Researcher: A proline on a loop of the target lies beneath both helices of the starting minibinder. The target is an Ig-like domain-containing protein from Amphimedon queenslandica.

Target sequence: MQSKMLLQIFFLQLFQFIYSAEITVQPVSINTTLNSTVVFSCEATADELTFRVNNTPATNGAAMDKGFSVTTSGSGGTRSAELQAIAYEHNNNTEIRCRASTDDPPQIVFSDTAILMIQG

Starting binder, 66 residues: SRKELLKQKKEILKTLKGIFAILMKMVKEADQNNASEKDQLKPLSAAQGVFKMIQTTEIEIAILEQ

Folding the sequences together gives this model.
């Protein structure tokens, strides 16, 4: 009885340690033309997934005013996010990362940096 | 006594869970307020420490209850 309970507790702890926030699909840099609309994609195992644009949350009004829009989907620990971006001149060289987080355990993971580039 | 220790650990667990909730709220608010990466990591690190203390306390309670 006691050893079965200890094994169950150990297994649950091991499972929590193994299950953590992870970016499974990295956003990719996009080279596009002025005023076009492009989409960056990110996928993760996490409780929340979103984007940051030049280290500002993409859901922030300032980011939205610059032509960025984020949508997220998924459930059960698997998340998908898309960042729609309009290639305005002032958005050239924008640094884009996705941010995945969990609460149990508490973790935050950032993706590699993707760049929005506008052809001359 | 075993009963008294169990009661104390359950009180500690309740306190730790309250602290954890506050720290996680701070993490989420820092992110929403475009805080620097450093300012986000400080409450996160504290939350991770408290999370480990919660896990340890839960194991101790489970052992005492068998």
């Amino acid at each position: 009885m006691q050893s079965k309970m200890l094994l169950q507790i150990f297994f649950l702890q091991l499972f929590q340690f193994i299950y953590s926030a992870e970016i499974t699909v990295q956003p990719v840099s996009i080279n596009t033309t002025l005023n076009s609309t492009v989409v960056f994609s990110c996928e993760a195992t996490a409780d929340e997934l979103t984007f940051r644009v030049n280290n500002t949350p993409a859901t922030n009004g300032a980011a939205m005013d610059k032509g960025f829009s984020v949508t997220t989907s998924g459930s059960g620990g698997t998340r998908s996010a898309e960042l729609q971006a309009i290639a305005y001149e002032h958005n050239n060289n924008t640094e884009i990362r996705c941010r995945a987080s969990t609460d149990d355990p508490p973790q935050i993971v950032f993706s590699d940096t993707a760049i929005l580039m506008i052809q001359g | 006594s075993r009963k008294e220790l169990l009661k104390q650990k359950k009180e500690i667990l309740k306190t730790l869970k309250g602290i954890f909730a506050i720290l996680m709220k701070m993490v989420k608010e820092a992110d929403q307020n475009n805080a620097s990466e450093k300012d986000q990591l400080k409450p996160l690190s504290a939350a991770q420490g408290v999370f480990k203390m919660i896990q340890t306390t839960e194991i101790e309670i489970a052992i005492l209850e068998q």

Modeller: That proline is P106. All structures and outcomes here are computed, not measured, and real binding may differ.

Researcher: Would F20H, M24R and L44K in the binder tighten or loosen its grip on the target?

Modeller: Loosen it greatly, the prediction says. Binder F20 and M24 in the first helix and L44 in the second all rest against target P106, with M24 also reaching D103 and L44 reaching I108. The variant has no reliable placement, probably because polar and charged groups make a poor cover for proline and isoleucine. The starting design remains the running best.

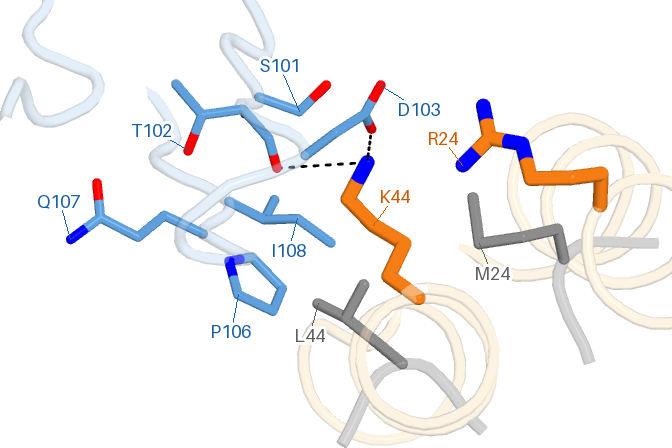
L44K and M24R near target D103, P106 and I108, with old side chains gray, new ones orange and target residues blue. Throughout, dashed lines are the polar contacts of just the one model drawn; some don't hold up in repeat predictions, and the text doesn't count them.

Researcher: Tell me whether the variant with N34V and F51W gains or loses affinity.

Modeller: It gains predicted affinity, and both substitutions enter the running best. In the binder's loop, V34 still touches target T56 and P57 but gives up asparagine's hydrogen bond. In the second helix, W51 keeps phenylalanine's contact with target P105 and P106, reaches Q16 and hydrogen bonds to D104. Tryptophan's broad ring and NH group plausibly suit this mixed surface, though its share isn't isolated.

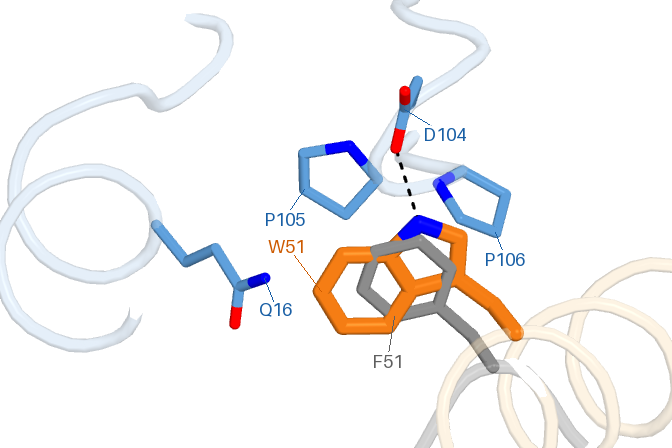
F51W beside target Q16, D104, P105 and P106.

Researcher: Can I order K28R with Q40E without worrying about losing binding?

Modeller: Yes, predicted binding holds steady, so the running best stays. Binder K28, in the first helix, forms salt bridges with target E48 and D103, which arginine loses. In the second helix, Q40 only grazes the target, whereas E40 pairs with R52 and R99 and touches I108. The loss and gain may cancel.

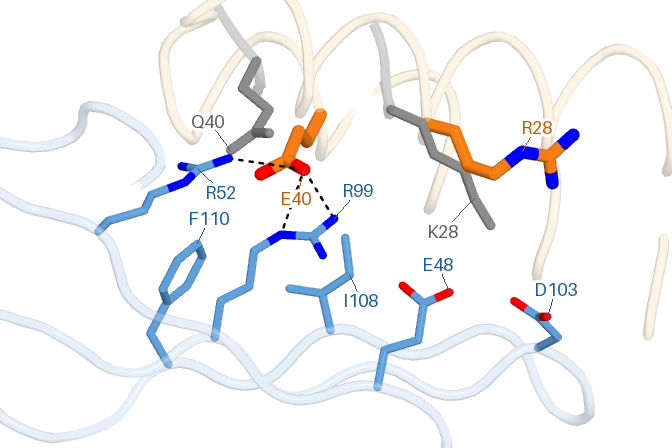
Q40E and K28R near target E48, R52, R99 and D103.

Researcher: With Q40W and W51T, is binding tightened or loosened?

Modeller: Loosened sharply, by the look of the prediction, so neither is kept. Binder W40 gains contact with target I108 and F110, but T51 hardly reaches D104 and P106. A small threonine probably cannot replace the ring that spanned that loop.

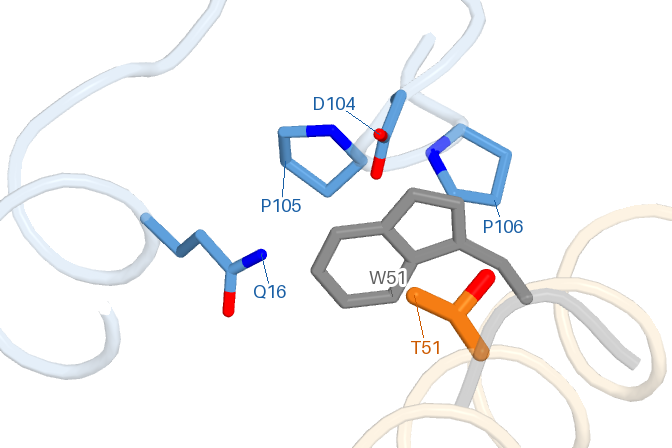
W51T beside target Q16, D104, P105 and P106.

Researcher: Would V27E with K28H tighten or loosen the grip?

Modeller: The expectation is a much looser grip, and both are dropped. Binder V27 only brushes target R99 and I108, while E27 forms a salt bridge with R99. H28 loses lysine's pairing with target E48 and D103. Arginine lost that too without an overall drop, so placing a charge near I108 may be part of the cost.

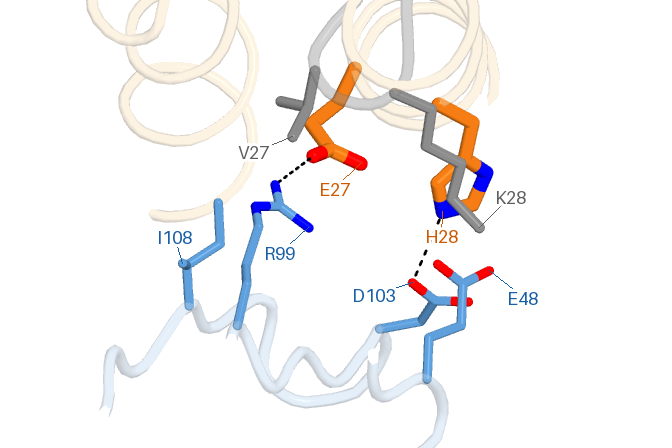
V27E and K28H near target E48, R99, D103 and I108.

Researcher: Does the variant with D31H and V34N gain or lose affinity?

Modeller: It gains affinity in the prediction and becomes the running best. Binder D31, in the first helix, forms salt bridges with target R52 and R99. Histidine instead hydrogen bonds to R52, through backbone as well as side chain, and lies against R52, P57 and R99. Its flat, polar ring may fit these arginines better than an acid does. Binder position 34 returns to asparagine, touching T56 but no longer P57, and K28 loses its bridge to target E48.

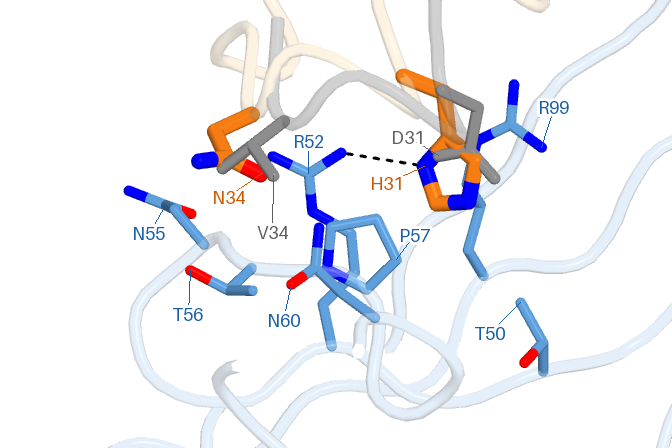
D31H and V34N among target R52, T56, P57 and R99.

Researcher: Can I order M24Y with E37F and expect to keep binding?

Modeller: No, predicted binding drops steeply, so the running best stands. Binder M24 lies against target D103 and P106, while E37, in the second helix, pairs with R97 and touches F110. The variant finds no dependable pose. Phenylalanine cannot form that salt bridge, and tyrosine may crowd the loop, but either explanation is an inference.

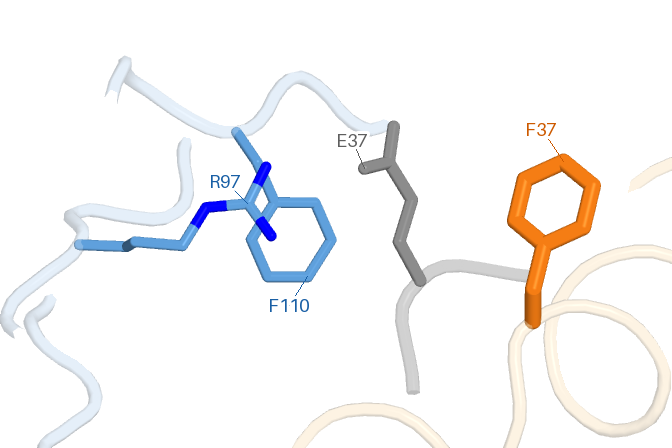
E37F, overlaid on the earlier design's pose, near target R97 and F110.

Researcher: With Q55E and I59M, is binding tightened or loosened?

Modeller: Loosened, going by the prediction, and neither carries forward. Here the binder's second helix meets the target's N-terminal helix. Binder Q55 hydrogen bonds to target Q13, but E55 merely skims Q16. M59 keeps isoleucine's contact with target I9 and loses Q13. Binder I63 and Q66 also lose contacts, suggesting that the helices fit less closely.

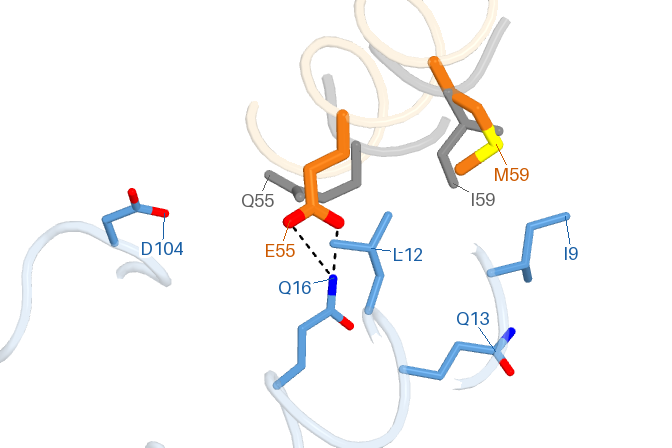
Q55E and I59M near target I9, Q13 and Q16.

Researcher: Would A35Q with Q55H tighten or loosen the grip?

Modeller: Loosen it, as modelled, so both are left behind. Binder loop position 35 bonds to target R52 through its backbone with either side chain. H55 loses the hydrogen bond to target Q13 and scarcely touches D104. Both variants that replace Q55 lose that bond, which suggests glutamine's reach and amide suit the spot.

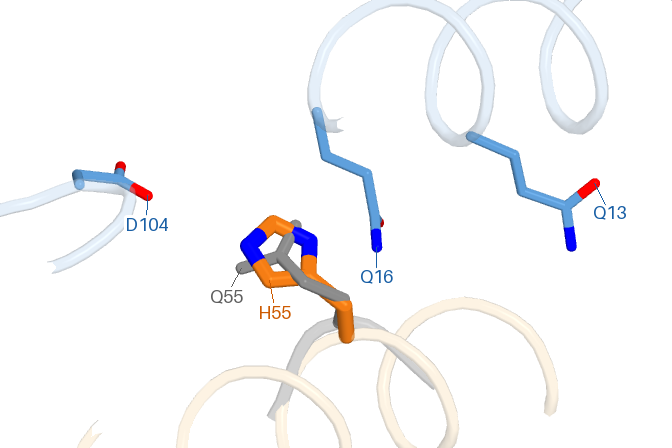
Q55H near target Q13, Q16 and D104.

Researcher: Tell me whether the F20E and L44F variant gains or loses affinity.

Modeller: It loses a great deal of predicted affinity and is set aside. Binder F20 covers target P106, and L44 fits against P106, Q107 and I108. With the substitutions, no convincing complex emerges. A charge beside the proline could be responsible, as could a rigid ring in leucine's space.

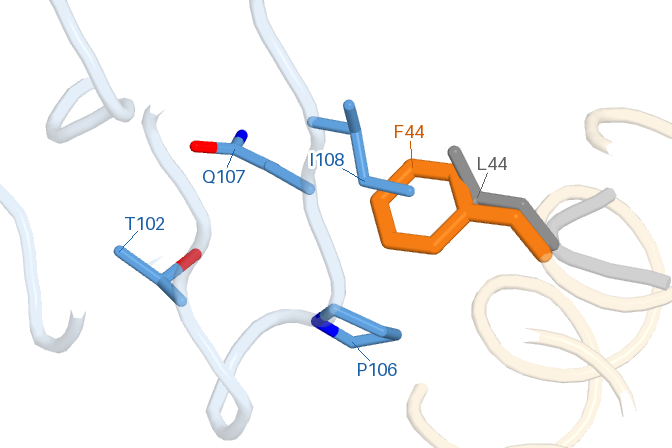
L44F, overlaid on the earlier design's pose, near target P106, Q107 and I108.

Researcher: Can I order F20L, M24L and M26N without worrying about binding?

Modeller: Yes, binding is expected to improve, and all three join the running best. Binder L20 touches target P106 less than phenylalanine does, L24 keeps methionine's contacts with D103 and P106, and position 26 makes no lasting contact either way. Binder W51 now also presses against target D104. The leucines may let the loop settle while keeping it covered, but the contacts don't single out a cause.

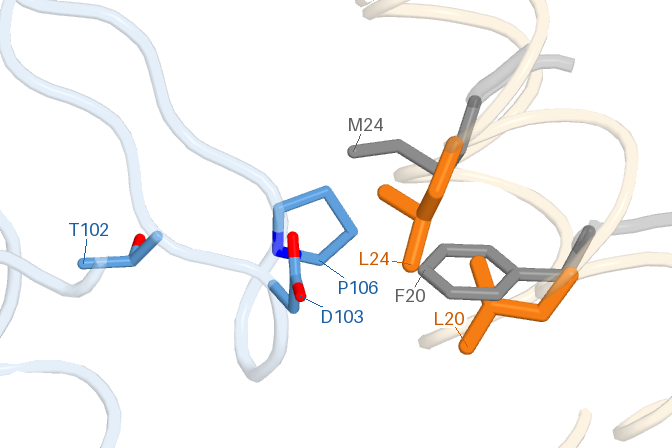
M24L and F20L beside target T102, D103 and P106.

Researcher: With S36Q, Q40A and I63L, is binding tightened or loosened?

Modeller: Much loosened, by the look of the model, so none is kept. Binder Q40 by now hydrogen bonds to target R99, which alanine cannot do. In the binder's loop, Q36 loses serine's faint contact with target R52, and near its end L63 touches M5 where isoleucine grazed L6. Binder H31 also loses its backbone bond to R52, and N34 leaves T56, so the region around the loop may be unsettled.

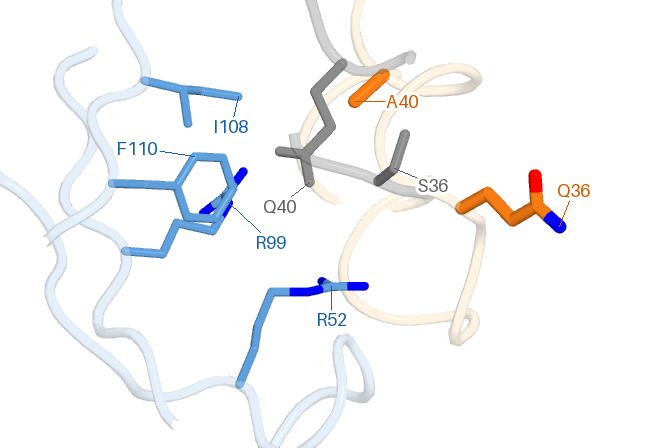
Q40A and S36Q near target R52, R99, I108 and F110.

Researcher: Would H31E with L44M tighten or loosen the grip?

Modeller: Loosen it considerably, in the prediction, leaving the running best unchanged. Binder E31 trades histidine's hydrogen bonds to target R52 for salt bridges with R52 and R99. M44 touches the same target residues as leucine, although binder L24 loses P106. The contacts don't readily explain so large a drop, but new salt bridges clearly don't guarantee a gain.

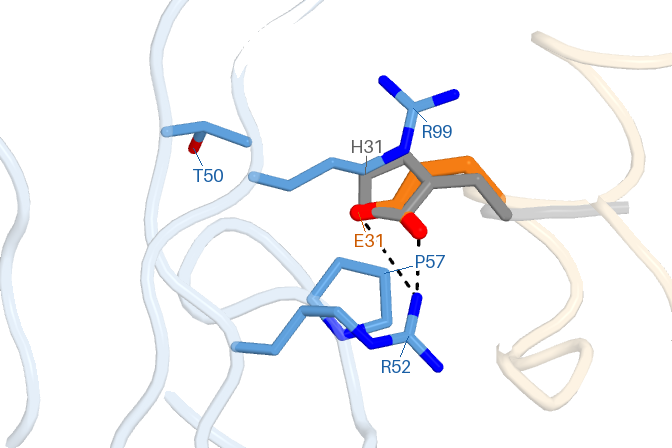
H31E among target T50, R52, P57 and R99.

Researcher: Does the V27I and Q32N variant gain or lose affinity?

Modeller: Neither; predicted affinity is about unchanged, and the variant isn't adopted. Binder V27 now rests against target I108, while the larger isoleucine only brushes it and R99. Position 32, in the binder's first helix, barely reaches target P57 and N60 with either amide. Both substitutions preserve the chemistry, which may explain the tolerance.

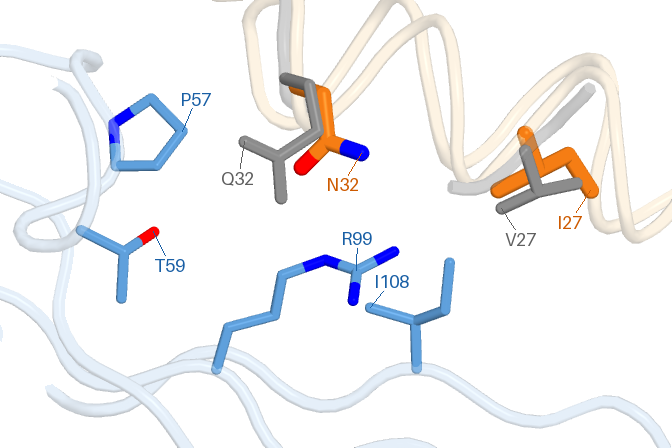
V27I and Q32N near target P57, T59, R99 and I108.

Researcher: Can I order Q32N with E58D without losing binding?

Modeller: Yes, binding should hold in the model, though the running best stays. Binder N32 again skims target P57 and N60. In the second helix, E58 hardly touches target Q13, and the shorter aspartate makes no persistent contact. Both positions seem peripheral.

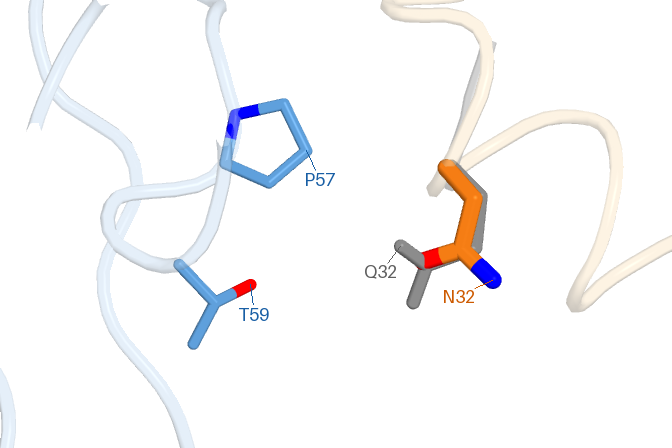
Q32N near target P57 and T59.

Researcher: With E37M, L44P and Q66R, is binding tightened or loosened?

Modeller: Severely loosened, by prediction, and all are discarded. No trustworthy pose remains. Methionine removes the charge that pairs binder E37 with target R97. Proline replaces the leucine covering target P106, Q107 and I108, and may distort the helix. The binder's terminal Q66 only grazes target S3 and L6 beforehand, making it a less likely culprit.

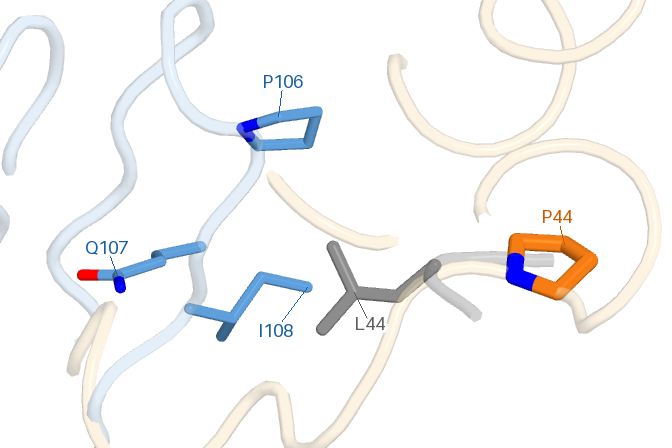
L44P, overlaid on the earlier design's pose, near target P106, Q107 and I108.

Researcher: Would H31E with W51Y tighten or loosen the grip?

Modeller: Loosen it greatly, as computed, so neither is retained. Binder Y51 preserves tryptophan's hydrogen bond to target D104 and its contacts with D104, P105 and P106. Binder E31 again forms salt bridges with R52 and R99, but loses histidine's hydrogen bonds to R52 and its packing against R52 and P57. H31E appears in two large losses, which casts suspicion on it, though it is never tried alone.

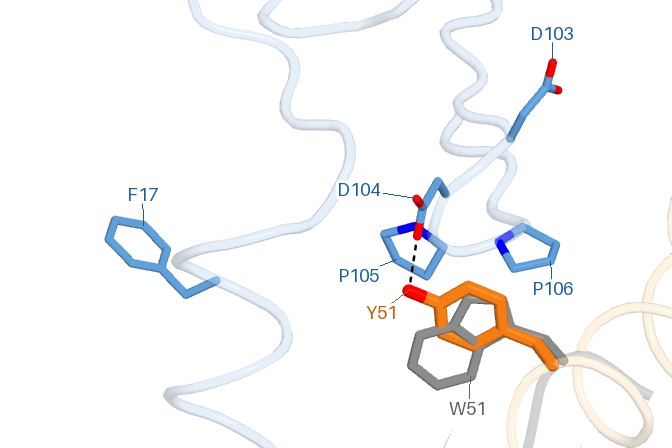
W51Y near target F17, D104, P105 and P106.

Researcher: Tell me whether the P43V and A46P variant gains or loses affinity.

Modeller: It gains predicted affinity, and both are carried forward. These positions in the binder's second helix have no sustained target contact before or after, so contacts don't explain the result. Moving the proline might alter how the helix presents L44, A47 and Q48.

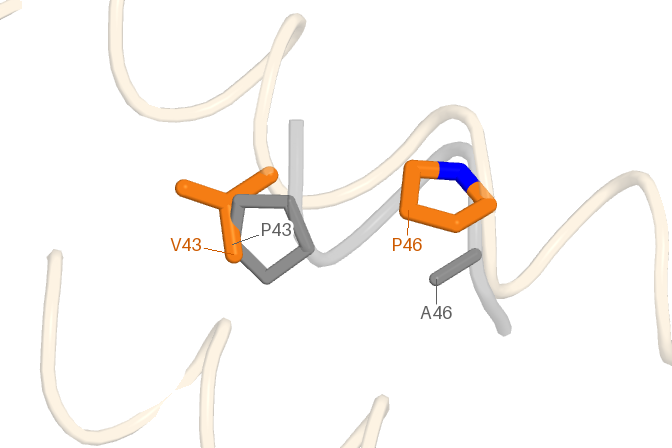
P43V and A46P, with no target residue close enough to be drawn.

Researcher: Which design is best overall?

Modeller: That last variant, predicted to be far better than the start, with a confidently modelled interface. It carries F20L, M24L, M26N, D31H, P43V, A46P and F51W.

Final binder: SRKELLKQKKEILKTLKGILAILLKNVKEAHQNNASEKDQLKVLSPAQGVWKMIQTTEIEIAILEQ

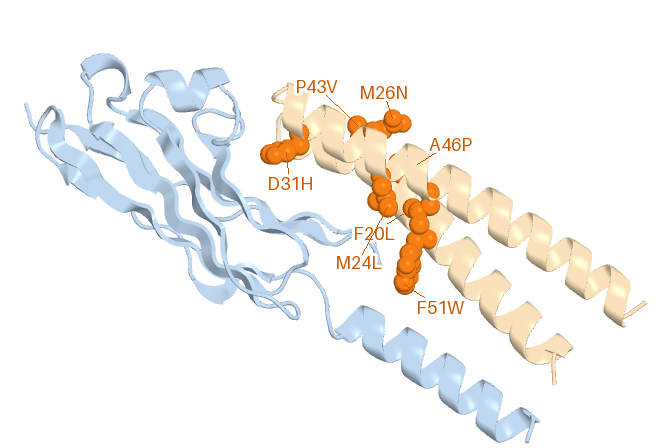
The final complex, with the target pale blue, the binder pale orange and side chains that differ from the start as orange spheres.

Researcher: What does this target want from a binder?

Modeller: The predictions favor a nonpolar cover for target P106 and I108, supplied by binder L24, V27, L44 and A47, with Q48 bonding to the proline's backbone. At binder position 51 they favor tryptophan, which spans target F17, P105 and P106 and hydrogen bonds to D104.

The target's arginines seem to need different partners. The favored arrangement puts binder H31 and the backbone of A35 against R52, Q40 against R99, and an acid, E37, against R97. Along the target's N-terminal helix, binder Q55 bonds to Q13, while I63 and Q66 touch L6 and M5.

The predictions argue against charges at binder positions 20, 24 and 44, a small side chain at 51, glutamate at 27 or 31, and giving up L44, E37 or Q55. Those warnings all come from combined substitutions, so they are firmest where a pattern recurs, as with replacing L44.